# Substitutions in a minibinder designed against dCTP deaminase

The target is dCTP deaminase from Thermoprotei.

Target sequence: MLSGKRIRELIQSGDLIVEPLSSECIRENGLDLRIGDEVAILLNNPKPLDPDEINSRELSEYYKIVRMGSSLVLQPYMKILVSTLEYIKLPHTIAALVELRSTFARLGLSIPPTIVDAGFKGQLTLEVHGGAFPVVLKRGMRFAHIVFMEVRGEPVPYKGKYQGQKGVTLPKPLKPS

Starting binder sequence: RPRFDPIPSGDDDDDDSNVIYFFELEDDPEDEEYLVREIEAHPDLTPAQKQYALRILRYLAEELQ

Modelled complex:
């Protein structure tokens, strides 16, 4: 787990990219990530979706992409996708884990465990689950926390289908089309 | 410009819990007044949904002061 001093050194050297960066986001052992500009709402569609055969036209029957604006009210038990404000680029020797900041977790919100592979670049898309009561989410709010880890052994950089993603990125097919 | 956007995520038009409310406003009394009119005149909201949205708008506007 990298210290805040080491994170600053990597950013200053250009090995780690975080844009935009605010000094308040650099913590003792990680970096706070902020809610960005895009949200995807998951629509209640009874037609089963086949993960092997996803296409962009079909996805519009299950997702609606909306501009974040100033704020939104996340209703109880609702699920949304949010993009991070920050675009990140990890060097080939550093992977990361993302978690929800404790205040939001205590408000009953959750995100699945999120691994960011070494060499990934893009804005993150987070899967946010609502709690038992409505919660206000604001654009630019420090919502998640990313921690960095050095990869031991020969680096194998990320070459997956989400490389270079920006904004809220909807699911891509499991199989190449 | 100020924005109020109620977006349904469910299949039931009458279920208040299935609507996500998006707001965009600045510290400007005209933004709040504009959005009050937009919410009250909204064609797709029930009276209960309008009251709920107005309560949220008032809270958000007070936070900006």

All structures and outcomes described here are computed, and no affinity has been measured.

## Variant 1: p.Ile7Leu/p.Val19Arg

This pair is computed to be unfavorable relative to the starting design. It rearranges the branching of a hydrophobic side chain in the binder's first strand and adds a positive charge to the second. Neither design can be placed reliably on the target, so contacts cannot explain the difference. The starting design remains the baseline.

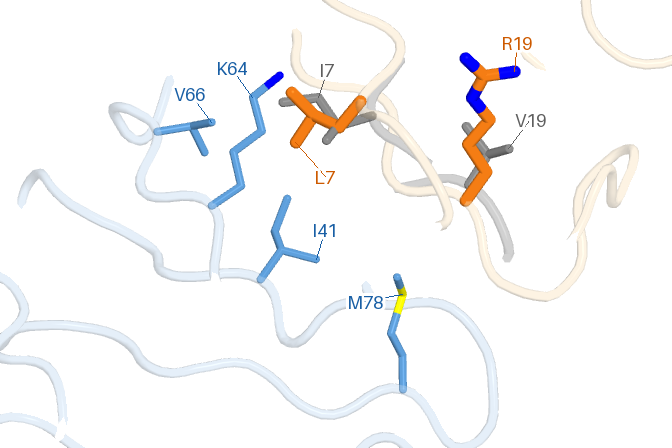
Binder substitutions p.Ile7Leu/p.Val19Arg (old side chains gray, new ones orange), with target Ile41, Lys64, Val66 and Met78 in blue. Each close-up shows one of several predicted models, with close polar atoms joined by dashes; the text goes by what most predictions agree on, which may be fewer bonds.

## Variant 2: p.Ile7Tyr/p.Ser17Asp

Predicted affinity falls with these substitutions, which put an aromatic ring on the first strand and another carboxylate in the already acidic loop that follows it. The binder's position is still uncertain, leaving no contacts to interpret, and the baseline is unchanged.

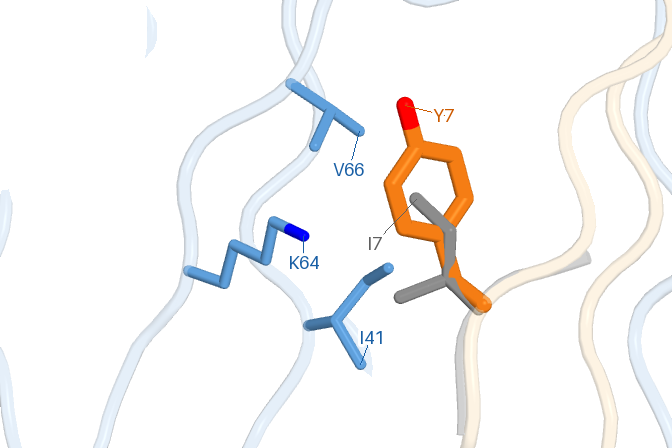
Binder p.Ile7Tyr, shown with target Ile41, Lys64 and Val66.

## Variant 3: p.Ser17Leu/p.Phe22Ile/p.Leu25Ile

The calculation favors this variant, which becomes the baseline. The binder now takes up a defined position on the target. Its loop residue Leu17 rests against target Pro76, Ile22 in its second strand meets target Leu72, and the backbone of Ile25, just past that strand, hydrogen-bonds to target Ser70.

Isoleucine branches at the β-carbon and suits an extended backbone, so the substitutions at 22 and 25 may help present the strand while Ile22 supplies a compact hydrophobic contact. The individual contributions are not separated here.

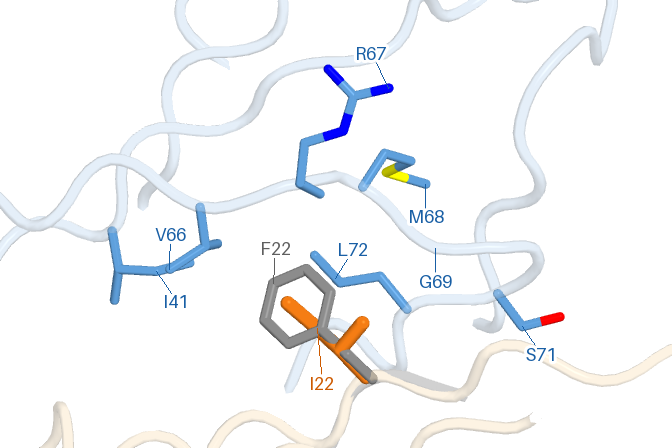
Binder p.Phe22Ile, shown with target Ile41, Val66, Met68 and Leu72.

## Variant 4: p.Ile7Val/p.Ser9Leu

Predicted affinity rises, and both substitutions are carried forward. In the binder's first strand, Ile7 lies against target Ile41 and Val66, whereas the shorter Val7 keeps only Ile41. In the adjoining loop, binder Ser9 hydrogen-bonds to the backbone of target Leu42 and touches Met78. Leu9 retains the Met78 contact and instead forms a main-chain hydrogen bond with target Asn44.

Leucine offers methionine more nonpolar surface than serine does, which plausibly contributes, although the gain belongs to the pair.

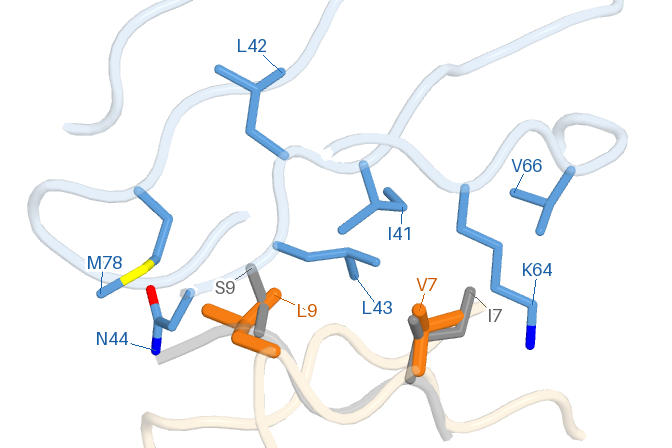
Binder p.Ser9Leu/p.Ile7Val, shown with target Ile41, Leu42, Asn44, Val66 and Met78.

## Variant 5: p.Asp5Glu/p.Gly10Asp/p.Asp11Pro/p.Ile20Ala

These substitutions are together computed to be favorable and form the new baseline. Binder Asp5 only grazes target Val66, while Glu5, longer by a methylene group, settles against it. In the loop, the marginal contact of binder Gly10 with target Asn44 becomes a close, hydrogen-bonded one with Asp10, consistent with a carboxylate's ability to accept hydrogen bonds. Binder position 11 has no persistent partner as either aspartate or proline.

In the second strand, binder Ile20 touches target Ile41 and Leu72, whereas Ala20 touches Ile41 and Met78. Elsewhere, binder Val7 gains contact with target Lys64, and binder Tyr21 with target Val73. The smaller residue at 20 may let the strands sit closer to the target, but no single substitution can be credited.

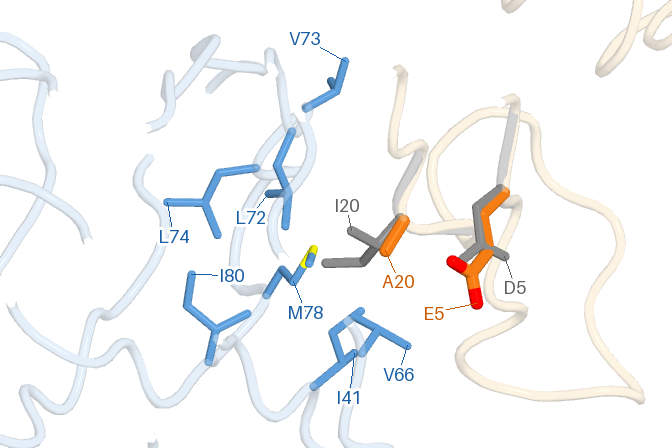
Binder p.Ile20Ala/p.Asp5Glu, shown with target Ile41, Val66, Leu72 and Met78.

## Variant 6: p.Val7Ala/p.Leu9Arg/p.Ile22Leu/p.Glu24Gln

The calculation strongly disfavors this set, and the baseline stands. The variant no longer docks in a reliable position. In the baseline, binder Val7, Leu9 and Ile22 cover a largely hydrophobic target surface that includes Ile41, Met78, Val66 and Leu72. Binder Glu24, at the end of the second strand, touches target Gly69, hydrogen-bonds to the Ser70 backbone and forms a salt bridge with Arg139.

The substitutions shrink one hydrophobic side chain, replace another with a charge, reshape a third and neutralize the acid. Any of these could contribute to the loss.

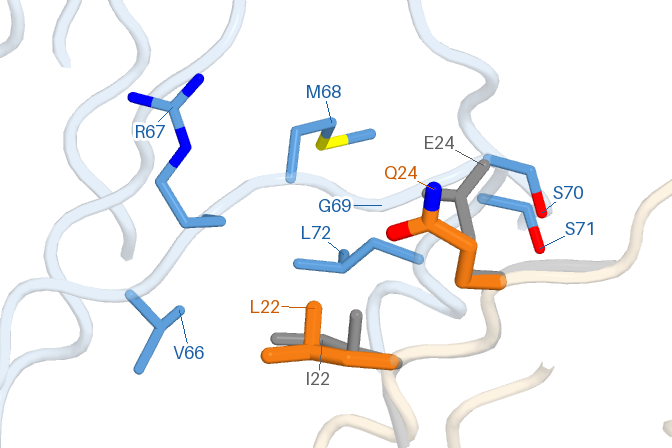
Binder p.Ile22Leu/p.Glu24Gln, shown with target Val66, Gly69, Ser70 and Leu72.

## Variant 7: p.Leu17Ser

Predicted affinity is essentially unchanged when position 17 reverts to serine. Binder Leu17 lies against target Gln75 and Pro76, which Ser17 only brushes. This loop contact therefore appears to contribute little in the present background. The baseline keeps Leu17.

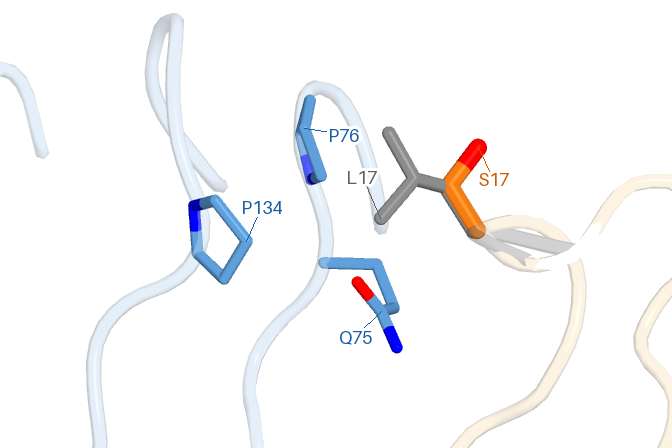
Binder p.Leu17Ser, shown with target Gln75, Pro76 and Pro134.

## Variant 8: p.Arg3Asp/p.Glu5Leu/p.Val19Thr

This combination is computed to be unfavorable and is not retained. Binder Arg3, early in the first strand, hydrogen-bonds to the backbone of target Arg67. Asp3, which is shorter and cannot donate a hydrogen bond from its carboxylate, finds no lasting partner. Binder Leu5 preserves the contact with target Val66, and Thr19 preserves the bond from the binder backbone to target Gln75.

Binder Ala20 also loses target Ile41. These losses may outweigh a new hydrogen bond from the backbone of binder Asp16 to target Gln75 and a new salt bridge between binder Glu63 and target Lys138.

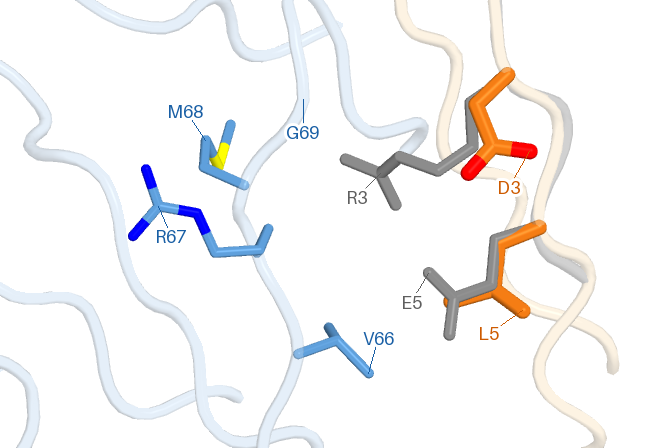
Binder p.Arg3Asp/p.Glu5Leu, shown with target Val66, Arg67 and Met68.

## Variant 9: p.Leu9Trp

Tryptophan at position 9 lowers predicted affinity, so Leu9 stays. Both binder residues form the main-chain hydrogen bond with target Asn44 and touch Met78. The differences lie elsewhere: binder Glu5 loses target Val66 and binder Ala20 loses target Ile41, while binder Glu24 gains contact with target Ser70.

The bulky indole may be accommodated only by shifting the neighboring strands. A substitution can thus keep its own contacts and still cost others.

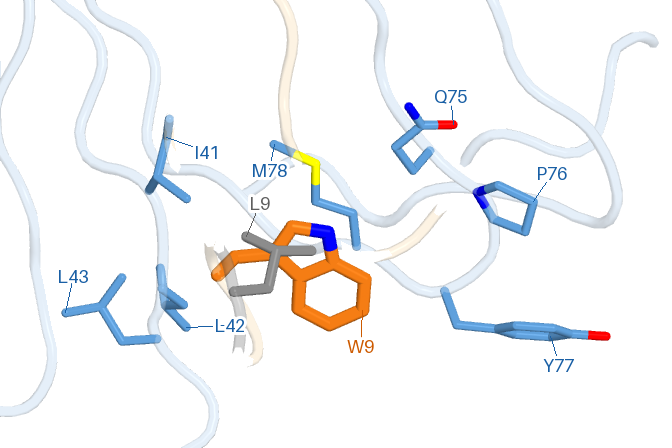
Binder p.Leu9Trp, shown with target Ile41, Leu43, Tyr77 and Met78.

## Variant 10: p.Glu5Met/p.Leu17Ser/p.Tyr21Leu/p.Ile25Leu

This variant is disfavored by the calculation, leaving the baseline in place. Local contacts largely survive. Binder Met5 still meets target Val66, Leu21 still touches and pairs its backbone with target Val73, and the backbone of Leu25 still bonds to target Ser70. Binder Ser17 again loosens the contact with target Gln75 and Pro76, a change that is neutral on its own.

Farther away, binder Leu60 gains target Val136, but binder Arg3 loses its bond to the target Arg67 backbone and binder Ala20 loses target Ile41. Leucine favors strands less than tyrosine or isoleucine does, which could alter how the binder sits, though the cause is unresolved.

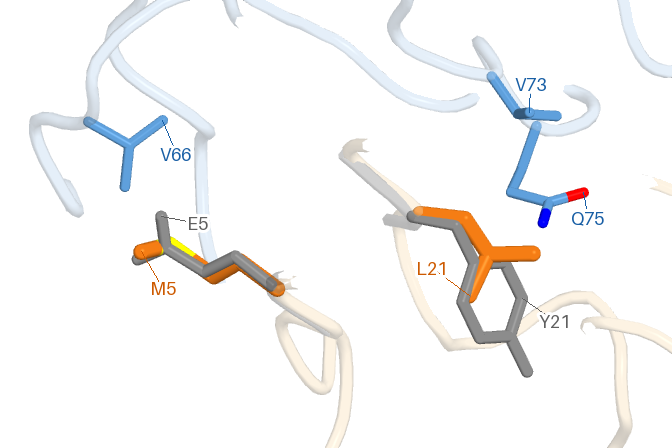
Binder p.Tyr21Leu/p.Glu5Met, shown with target Val66, Val73 and Gln75.

## Variant 11: p.Val7Leu/p.Phe23Asp/p.Glu24Lys

Predicted affinity falls sharply, and the variant is set aside. Its placement on the target is no longer dependable. In the baseline, binder Val7 touches target Ile41 and Lys64, the main chain of binder Phe23 pairs with target Ser70 and Ser71, and binder Glu24 engages target Ser70 and Arg139.

Aspartate is a poor strand former and may disturb the pairing, while Lys24 would bring a positive charge toward target Arg139. Neither effect can be distinguished from that of the larger Leu7.

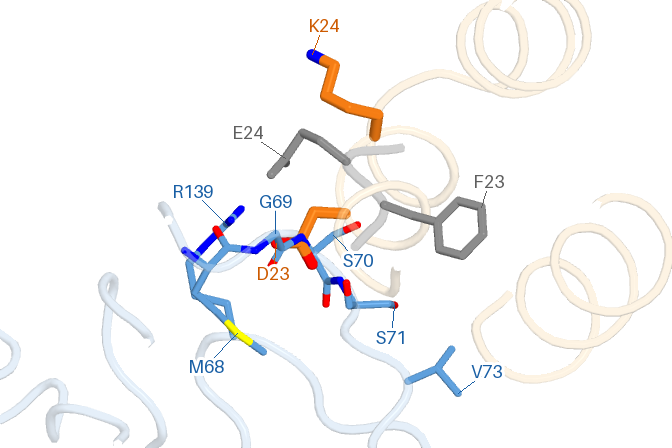
Binder p.Phe23Asp/p.Glu24Lys, superimposed on the baseline pose, with target Ser70, Ser71, Val73 and Arg139.

## Variant 12: p.Pro2Ala/p.Ala20Val/p.Phe23Tyr

The calculation disfavors these substitutions, and none is carried forward. Binder position 2 stays free of lasting target contacts, and Tyr23 keeps the backbone bonds of Phe23 to target Ser70 and Ser71. Binder Val20 adds target Leu72 to the Ile41 and Met78 contacts of Ala20. The salt bridge from binder Glu63 to target Lys138 appears, while binder Val7 loses target Lys64.

Extra bulk at 20 might displace the first strand, but the contacts give no clear explanation.

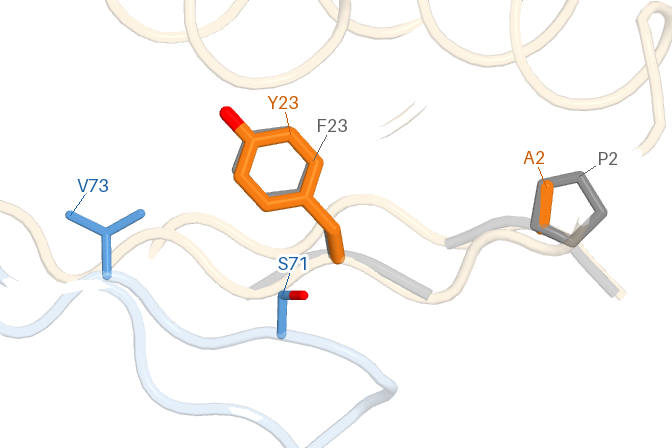
Binder p.Phe23Tyr/p.Pro2Ala, shown with target Ser71 and Val73.

## Variant 13: p.Ala48Ser

This substitution is computed to be favorable and enters the baseline. Position 48 lies in the binder's second helix, and neither alanine nor serine makes a sustained contact with the target. The added hydroxyl may act through the binder's own fold, since direct contacts do not account for the gain.

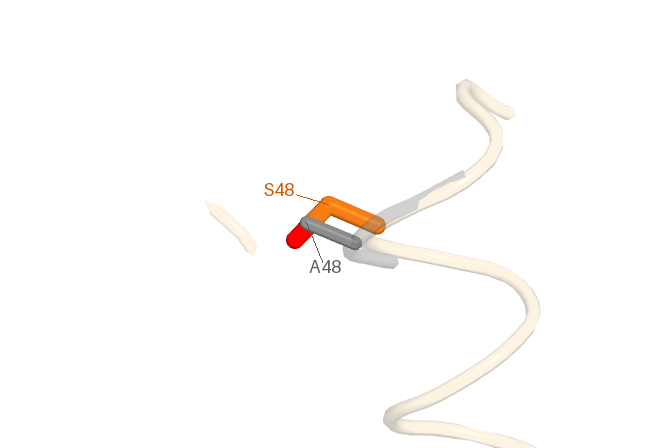
Binder p.Ala48Ser, with no target residue near enough to be drawn.

## Variant 14: p.Glu33Ala

The calculation is indifferent to this substitution, and the baseline keeps Glu33. The position lies in the binder's first helix and engages the target with neither side chain, consistent with its charge being dispensable.

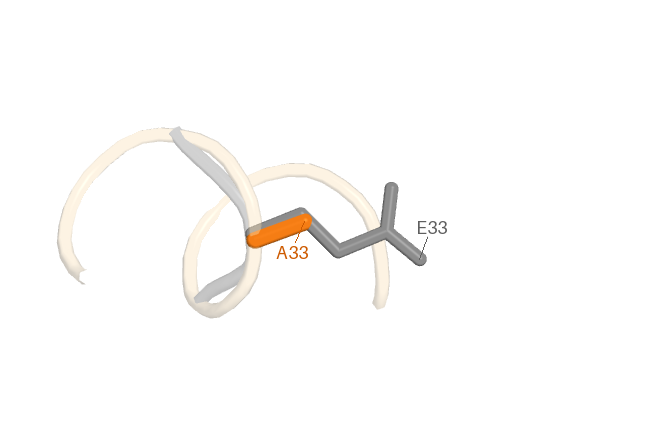
Binder p.Glu33Ala, with no target residue near enough to be drawn.

## Variant 15: p.Asp10Lys/p.Phe23Val/p.Glu24Leu/p.Glu63Trp

This set is computed to be highly unfavorable and is not adopted. No trustworthy binding position remains. The variant removes the acids at binder Asp10, which hydrogen-bonds to target Asn44, at Glu24, which engages target Ser70 and Arg139, and at Glu63 in the second helix, which in the current baseline forms a salt bridge with target Lys138. It also replaces the ring of binder Phe23, whose backbone pairs with target Ser70 and Ser71.

Losing polar anchors across the interface is a plausible cause, although their separate roles are unknown.

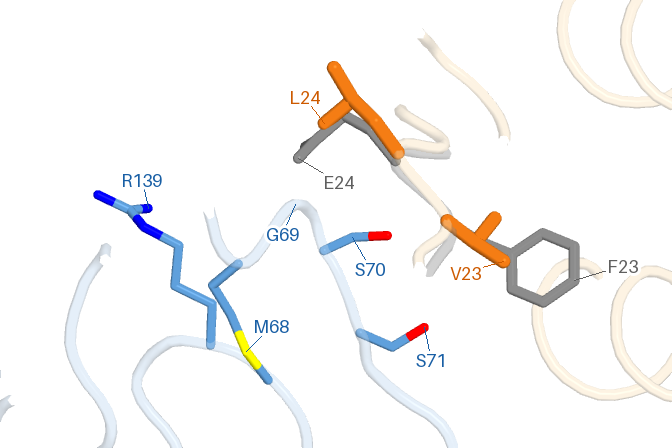
Binder p.Phe23Val/p.Glu24Leu, shown with target Gly69, Ser70, Ser71 and Arg139.

## Final design

The best design is variant 13, which accumulates the substitutions of variants 3, 4 and 5 together with p.Ala48Ser. Its predicted affinity is far above that of the starting design, and its interface is modelled with confidence.

Final binder sequence: RPRFEPVPLDPDDDDDLNVAYIFEIEDDPEDEEYLVREIEAHPDLTPSQKQYALRILRYLAEELQ

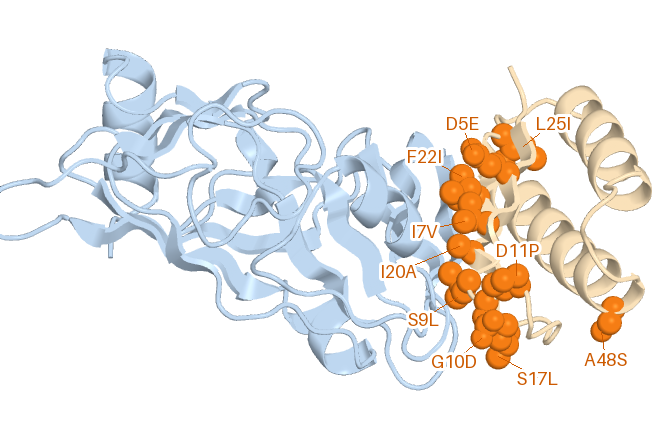
The final complex, with the target pale blue, the binder pale orange and side chains that differ from the start as orange spheres.

## What the predictions favor against this target

The predictions favor a binder strand that pairs with the target strand running from Ser70 to Val73. Binder Tyr21 and Phe23 provide the main-chain pairing, flanked by backbone bonds from Val19 to target Gln75 and from Ile25 to target Ser70. Strand-forming residues appear to suit this segment.

Beside it, the target's Ile41, Val66, Leu72 and Met78 are best matched by small or medium nonpolar side chains: binder Val7, Leu9, Ala20 and Ile22, helped by the aliphatic part of Glu5. From the second helix, binder Ile56 and Leu60 cover target Val73 and Ser71.

At the edges, the favored design places binder Glu24 opposite target Arg139, Glu63 opposite Lys138 and Asp10 beside Asn44. Binder Arg3 hydrogen-bonds to the backbone of target Arg67 and Met68, despite lying near the like charge of Arg67.

The predictions argue against tryptophan at binder position 9 and against substitutions that pull Ala20 away from target Ile41. Replacing Glu24 is particularly risky, since every variant that does so loses its defined position, though always alongside other substitutions. Binder positions 17 and 33 tolerate the smaller residues tried, and serine is favored over alanine at 48 for reasons the interface does not reveal.